# A minibinder for the LppP/LprE lipoprotein of Corynebacterium humireducens

The binder covered a mixed surface on the LppP/LprE lipoprotein of Corynebacterium humireducens: a polar helix, the proline-rich loop after it, and a neighbouring stretch of strands and loops with many nonpolar side chains. The binder, 85 residues long, met this surface mainly with two helices and a C-terminal loop. All structures and binding outcomes here came from computational prediction, and none was tested experimentally.

Target sequence: MRRLLPALALPLLLVACADAEHCGVDTEAAAIHDNIHRVPPPTLEGEGWEYYGHSDYDPCADLSYAVVFVTGSTHAQKQNQIMLFHRGEYLGVGLLAPQVYRHWEGDGQEVHVRLIDYEAMEADGAPNAAAANYEVDLTFRWNGERVEPVGRIPNLGHAE

Starting binder sequence: VELTDEEARRVLRALRRTMVALMRRLKELNDRLDEDRGDEAIKRAIKRVSRALRRAVFLYVRVKRKYPVDDGGDNIYFFFYDNIQ

The two are predicted to dock like this:
């Protein structure tokens, strides 16, 4: 008489073990490096994205981020982009258009960012040196099903 | 040129369909690139499609600001892969 109840449990156990063993922030995660090519390229011709270790990636977090910068740039005034992850799965980017993010901070559910509002600068006739006066806050939040933005989304009309 | 609200709604819906199609194309190109990371023709296609997508978003936002009609537009800003459903 063959009752194969142990065989039914084996696939579930393997899934649970994989999830449980890898919790915690890992700024060197393969998920970042394996997906950076999926980030739409910068608007500057011939350039790509580079990762310098700015992340709170955690395979157990509902939402975590990695920041990438235009190749060869660590300057805050250069284009950058936010990669978003749900429990180890790369979701895409926070805002489709690259931005100049100046601050990023996550808590495992939300990613809080601050970025330069160039549309407001243009409306005021402000010089680039005044950019620090045009920072706006935006939050990306995991709502149980998808990421949603909280706050006003700047720079939607910026295109090349 | 002035649009009626109905005309503006049709334009917005067409731009949304265009953005979804471009996002689907980007996913296809990225999946192919996973199989051959050095394929420069695929990389050039990704750049071209990405530029077209940014242009479509730009036009959508400009029309939406001038004609703030209800077309269900909040989902165009996010996630590459969620937007192709």
């Amino acid at each position: 008489m063959r009752r194969l109840l142990p065989a039914l449990a084996l696939p579930l156990l393997l899934v649970a073990c994989a999830d449980a063993e890898h919790c915690g922030v890992d700024t060197e995660a393969a998920a970042i490096h394996d997906n950076i090519h999926r980030v739409p390229p910068p608007t500057l011709e011939g350039e790509g994205w580079e990762y310098y270790g700015h992340s709170d990636y955690d395979p157990c977090a509902d939402l975590s981020y990695a920041v990438v910068f235009v190749t060869g740039s660590t300057h805050a005034q250069k284009q950058n982009q936010i990669m978003l992850f749900h429990r180890g799965e790369y979701l895409g980017v926070g805002l489709l258009a690259p931005q100049v993010y100046r601050h990023w901070e996550g808590d495992g559910q939300e990613v809080h960012v601050r970025l330069i509002d160039y549309e407001a600068m243009e409306a005021d006739g402000a010089p680039n040196a005044a950019a620090a006066n045009y920072e706006v806050d935006l939050t990306f939040r995991w709502n149980g099903e998808r990421v949603e933005p909280v706050g006003r989304i700047p720079n939607l009309g910026h295109a090349e | 040129v002035e649009l009626t609200d109905e005309e503006a709604r049709r334009v917005l819906r067409a731009l949304r369909r265009t953005m979804v199609a471009l996002m689907r194309r980007l996913k296809e190109l990225n999946d192919r690139l996973d199989e051959d990371r050095g394929d420069e023709a695929i990389k050039r296609a990704i750049k071209r499609v990405s530029r077209a997508l940014r242009r479509a978003v730009f036009l959508y936002v400009r029309v939406k600001r001038k004609y703030p009609v209800d077309d269900g537009g909040d989902n165009i800003y996010f996630f590459f892969y969620d937007n192709i459903q």

Each mutant carried two substitutions in the binder. It was made from the best design so far and judged against it.

## 1. Positions 54 and 80

With lysine in place of Arg54 and isoleucine in place of Phe80, the mutant underperformed in silico and was dropped. Arg54, in the second helix, had rested against target Thr43, and Phe80, in the C-terminal loop, against target Gly92. The mutant could not be placed reliably on the target, so its contacts offered no explanation.

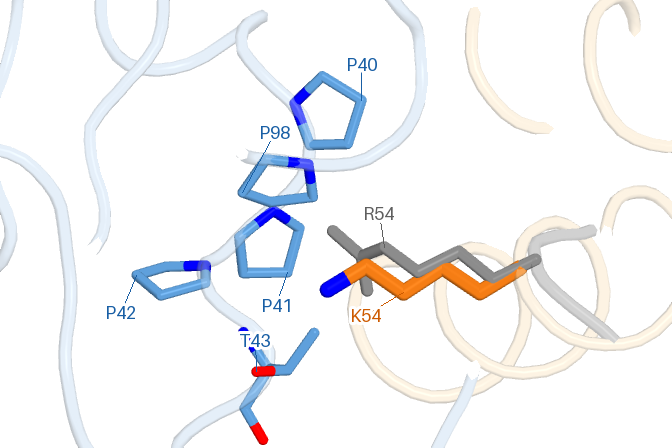
Lysine (orange) in place of Arg54 (gray), overlaid on the earlier pose, with target Pro40 to Thr43 and Pro98 in blue. Each close-up shows one of several predicted models, with close polar atoms joined by dashes; only those that persist from model to model count as bonds in the text.

## 2. Positions 34 and 80

Valine in place of Asp34 and tryptophan in place of Phe80 were expected to make a much weaker binder, and neither was kept. From the first helix, binder Asp34 had hydrogen-bonded to target His37 and formed a salt bridge with target Arg38. Valine can do neither, which may have been costly. With no dependable model of the complex, that effect could not be separated from enlarging the ring that had lain on target Gly92.

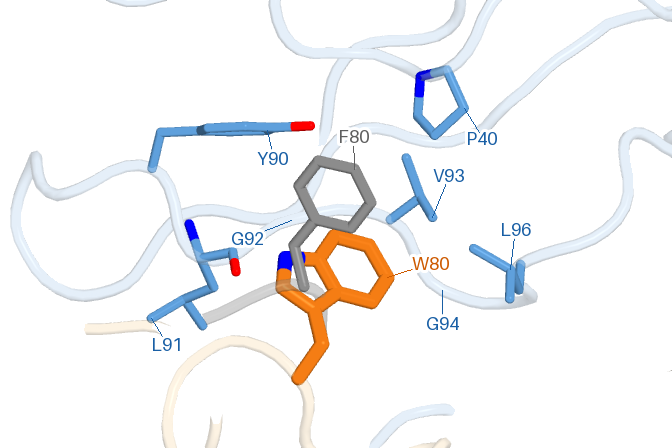
Tryptophan in place of Phe80, overlaid on the earlier pose, with target Pro40, Tyr90 to Gly94 and Leu96.

## 3. Positions 58 and 77

The mutant with leucine in place of Phe58 and histidine in place of Tyr77 underperformed badly in silico. Phe58, in the second helix, had covered target Gly157, His158 and Ala159, while the loop residue Tyr77 had leaned on target Ile153 and Leu156. Histidine may have suited those nonpolar partners less well, but the binding mode became uncertain and neither substitution was tested alone. The starting design stayed.

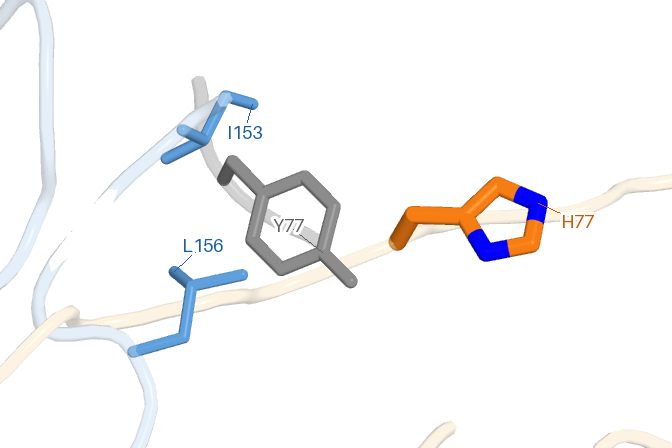
Histidine in place of Tyr77, superposed on the earlier pose, with target Ile153 and Leu156.

## 4. Positions 37 and 47

A weaker binder was expected from tryptophan in place of Arg37 and arginine in place of Lys47. In the loop between the binder's helices, tryptophan met target His37 as arginine had. Arg47, in the second helix, gave up the lysine's contact with target Pro41. The binder also shifted, parting its Leu33 from target His37 and its Tyr77 from target Ile153 and Leu156. These wider losses probably contributed, and the mutant was set aside.

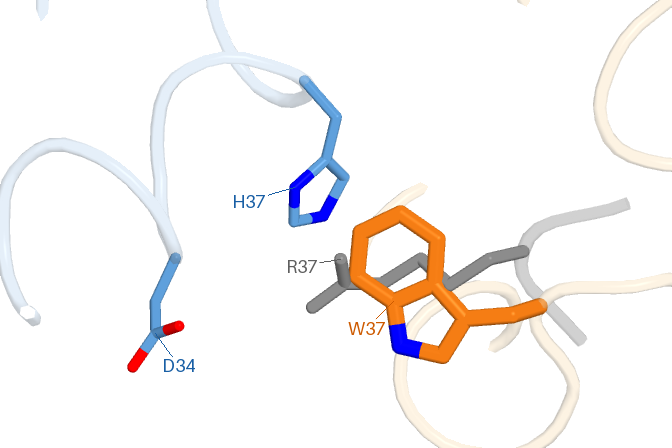
Tryptophan in place of binder Arg37, with the target's Asp34 and His37.

## 5. Positions 58 and 79

Leucine in place of Phe58, now paired with proline in place of Phe79, underperformed in silico by a wide margin and was discarded. Phe58 had lain along target Gly157 to Ala159, whereas Phe79 had only grazed target Leu91 and Val93. No trustworthy arrangement emerged for the mutant. Proline restricts the backbone and removes an amide hydrogen, so it might have distorted the C-terminal loop, though the leucine's share was unknown.

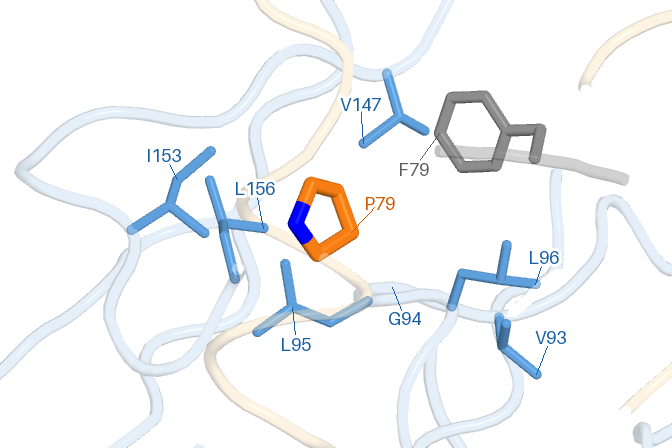
Proline in place of Phe79, overlaid on the earlier pose, with target Val93 to Leu96, Val147, Ile153 and Leu156.

## 6. Positions 34 and 77

With lysine in place of Asp34 and aspartate in place of Tyr77, the mutant was expected to be a far weaker binder. Lysine put a positive charge where an acid had engaged target His37 and Arg38, and aspartate put a negative one where a ring had covered target Ile153 and Leu156. Either mismatch could have been responsible, but the mutant's position was too uncertain to say. The starting design remained the best design so far.

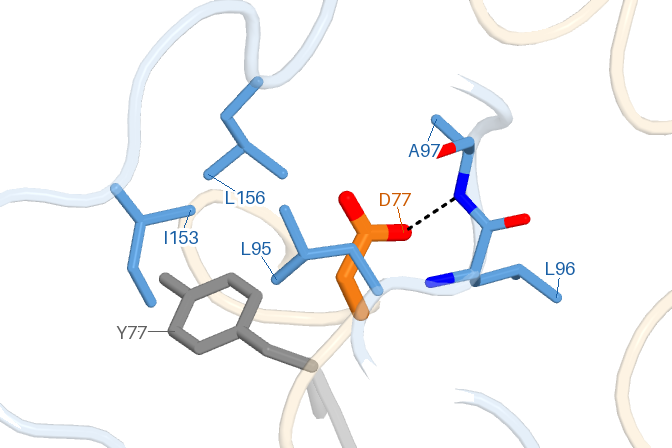
Aspartate in place of Tyr77, with target Leu95 to Ala97, Ile153 and Leu156.

## 7. Positions 54 and 61

Tyrosine in place of Arg54 and glycine in place of Val61, both in the second helix, greatly outperformed the starting design in silico. Arginine had simply rested on target Thr43. Tyrosine kept that contact, reached target Pro98 and hydrogen-bonded to the backbone of target Pro40 and Pro41. A ring tipped with a hydroxyl plausibly suited this proline-rich loop, which offered both nonpolar surface and backbone carbonyls. Gly61 only brushed target Leu156, where valine had packed, and Gly157.

Elsewhere, binder Phe78 traded target Glu148 for Ile153, and binder Tyr81 gained a main-chain hydrogen bond with target Leu91. Binder Lys47 and Phe58 loosened at target Pro41 and Gly157, respectively. Tyrosine made the more visible gains, but glycine may have let the binder settle differently. Both were carried forward.

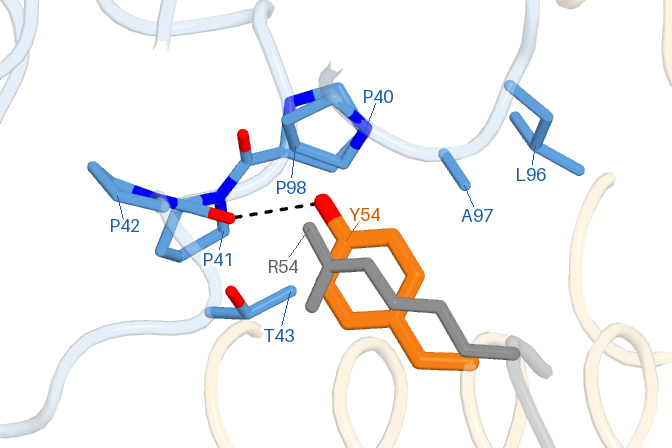
Tyrosine in place of Arg54, with target Pro40 to Thr43 and Leu96 to Pro98.

## 8. Positions 34 and 79

Glutamate in place of Asp34 and tryptophan in place of Phe79 underperformed the best design so far in silico and were not retained. The longer acid preserved the bonds to target His37 and Arg38. Trp79, however, lacked even the phenylalanine's light touch on target Leu91 and Val93, and its neighbour Phe78 came away from target Leu95 and Ile153. A disturbed C-terminal loop therefore seemed the likelier cause.

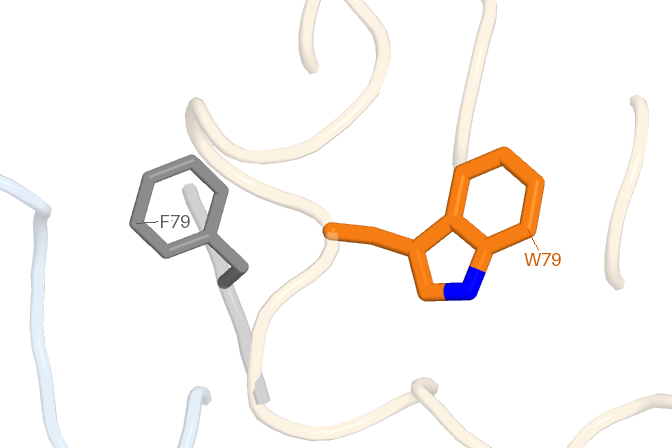
Tryptophan in place of Phe79, with the old binder overlaid on the new pose and no target residue near enough to draw.

## 9. Positions 50 and 74

A much weaker binder was expected with methionine in place of Ser50 and proline in place of Asp74. In the second helix, serine had touched target Pro41, and methionine covered Pro40 as well. Yet binder Tyr54 lost its hydrogen bond to target Pro40, and binder Tyr81 its bond to target Arg38. The longer side chain may have crowded Tyr54. Position 74 had no lasting target contact before or after, although proline could have reshaped its loop. Neither substitution was kept.

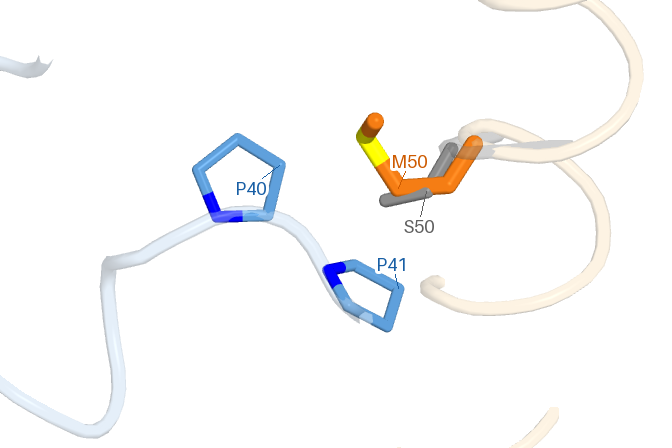
Methionine in place of Ser50, with target Pro40 and Pro41.

## 10. Positions 79 and 80

Isoleucine in place of Phe79 and aspartate in place of Phe80 left performance in silico about unchanged. Ile79 settled against target Gly92 and Val93, a fuller contact than phenylalanine had made. Asp80 gave up the packing on target Gly92 and merely skimmed target Leu91 and Arg146, while binder Tyr81 left target Arg38. Gains and losses may have cancelled, and the mutant was not adopted.

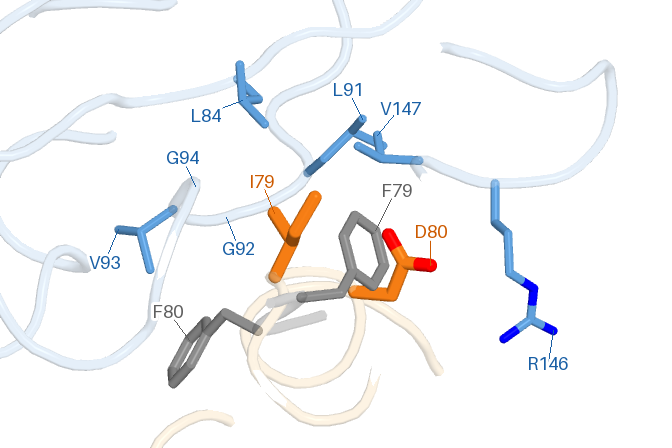
Isoleucine in place of Phe79 and aspartate in place of Phe80, with target Leu84, Leu91 to Gly94, Arg146 and Val147.

## 11. Positions 50 and 78

The mutant carrying tyrosine in place of Ser50 and glutamate in place of Phe78 underperformed severely in silico and was dropped. Phe78 had nestled among target Leu95, Phe140, Pro149 and Ile153. Glutamate found no stable partner, presumably because a charge is costly to bury in so nonpolar a patch. Tyr50 extended the serine's contact from target Pro41 to Pro40, but binder Tyr54 again lost its bond to that Pro40. The binder moved and gained contacts with target Gly92, Gly94 and Leu96, while its Asn30 and Asp31 let go of target Arg38.

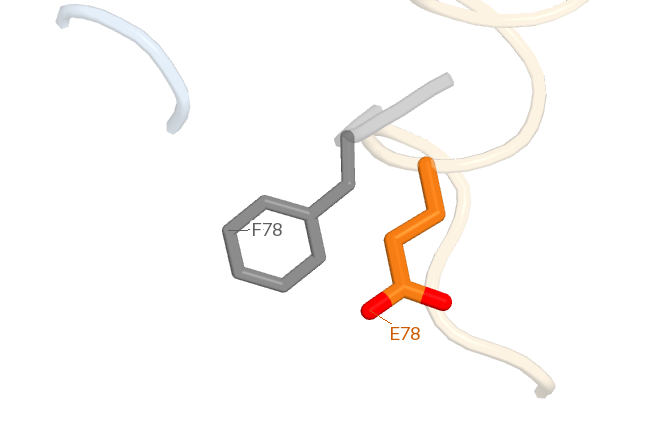
Glutamate in place of Phe78, with the old binder superposed on the new pose and no target residue close enough to show.

## 12. Positions 65 and 83

Predicted binding stayed about level with methionine in place of Arg65 and tyrosine in place of Asn83. In the second helix, Arg65 had by now only a faint contact with target Glu119 and Gly157, and methionine lay against Glu119. In the loop, Tyr83 stayed peripheral, grazing target Arg146 as asparagine had, along with Val147. Neither was carried forward.

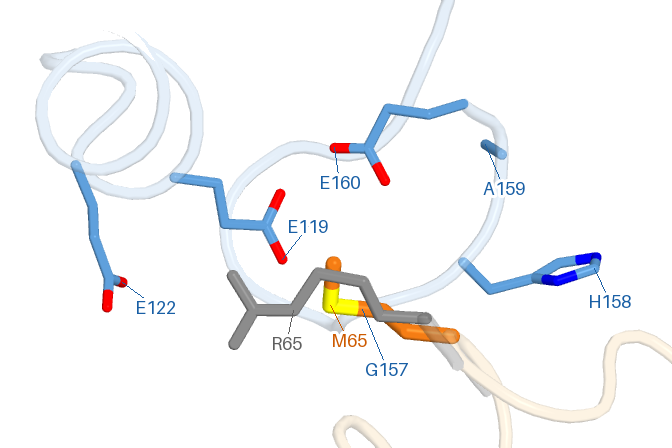
Methionine in place of Arg65, with target Glu119, Glu122 and Gly157 to Glu160.

## 13. Positions 65 and 81

Glutamine in place of Arg65 and glutamate in place of Tyr81 were expected to make a stronger binder. Gln65 turned a faint contact with target Glu119 into a hydrogen bond. Tyr81 had hydrogen-bonded to target Arg38 and lain against it and Tyr90. Glu81 instead formed a salt bridge with that arginine and preserved the main-chain bond to target Leu91. Binder Asn30 also gained a hydrogen bond to the backbone of target Arg38. Better polar pairing at either site could explain the gain, and this mutant became the best design so far.

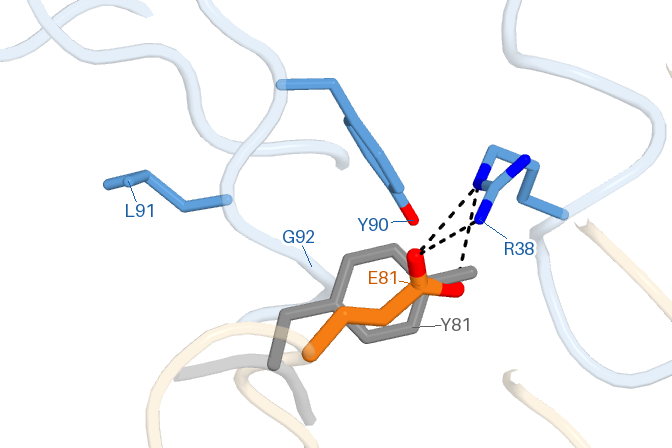
Glutamate in place of Tyr81, with target Arg38 and Tyr90 to Gly92.

## 14. Positions 47 and 81

With isoleucine in place of Lys47 and tryptophan in place of Glu81, the mutant underperformed heavily in silico and was discarded. Position 47 lost only a marginal contact with target Pro41. Trp81 spread over target Arg38 and Tyr90 to Gly92, but without the salt bridge or the main-chain bond. Binder Asn30 lost its bond to target Arg38, and binder Leu33 and Tyr77 left target His37 and Leu156, respectively. Added packing apparently could not make up for these losses.

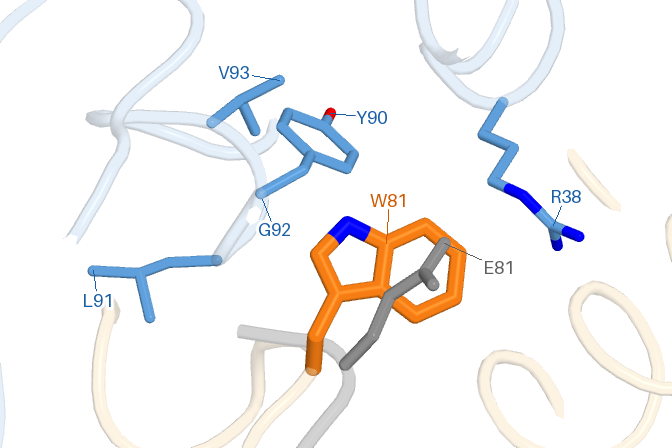
Tryptophan in place of Glu81, with target Arg38 and Tyr90 to Val93.

## 15. Positions 50 and 58

Threonine in place of Ser50 and alanine in place of Phe58 outperformed the best design so far in silico, and both were kept. Threonine reached target Pro40 as well as Pro41, with far less bulk than methionine or tyrosine. Alanine gave up the ring's packing on target Gly157 to Ala159 and only just reached His158. The ring was evidently dispensable here, though either substitution could have supplied the gain.

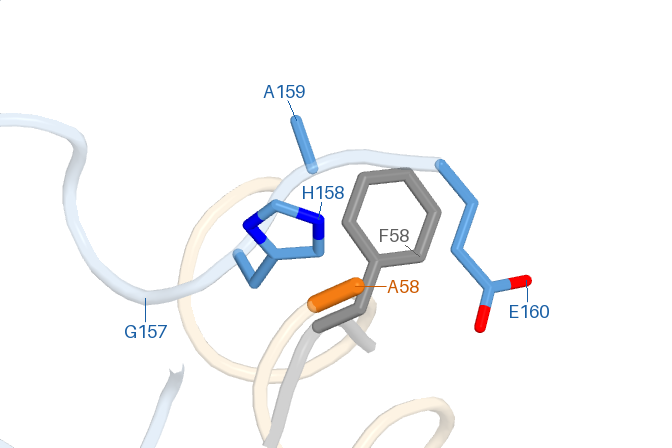
Alanine in place of Phe58, with target Gly157 to Glu160.

## The resulting design and what the target favored

Mutant 15 was the best overall and was expected to be a far stronger binder than the starting design. It carried Thr50, Tyr54, Ala58, Gly61, Gln65 and Glu81.

Final binder sequence: VELTDEEARRVLRALRRTMVALMRRLKELNDRLDEDRGDEAIKRAIKRVTRALYRAVALYGRVKQKYPVDDGGDNIYFFFEDNIQ

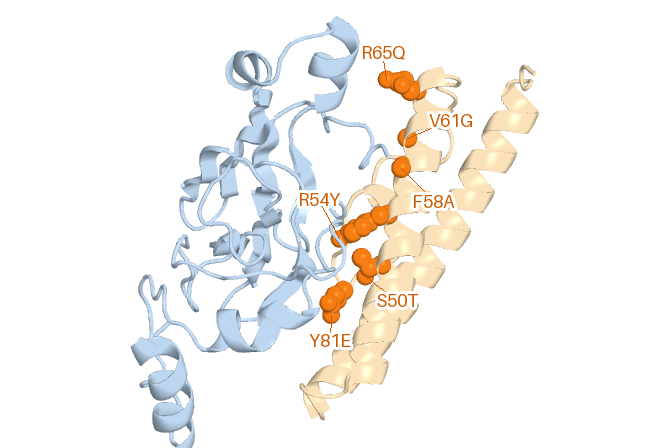
The final complex, with the target in pale blue, the binder in pale orange and the side chains changed from the start as orange spheres.

Because substitutions came in pairs, preferences at single positions remain inferences. The predictions favored acids around target Arg38, at binder positions 31, 34 and 81, with the acid at 34 also bonding to target His37. At target Pro40 and Pro41, they favored a tyrosine at binder position 54 to bond with the backbone, and a small side chain such as threonine at 50.

The binder's C-terminal loop did best with aromatic residues at 77 and 78 against the nonpolar surface around target Ile153. In the final model, the main chain at binder positions 77, 79 and 81 paired with target Leu96, Val93 and Leu91, respectively. Small residues sufficed at binder positions 58 and 61, and 65 tolerated several types, with glutamine ending up against target Leu156.

The predictions disfavored mutants that removed the acid at binder position 34, put a charge at 77 or 78, added much bulk at 50, or placed proline at 79 or tryptophan anywhere from 79 to 81.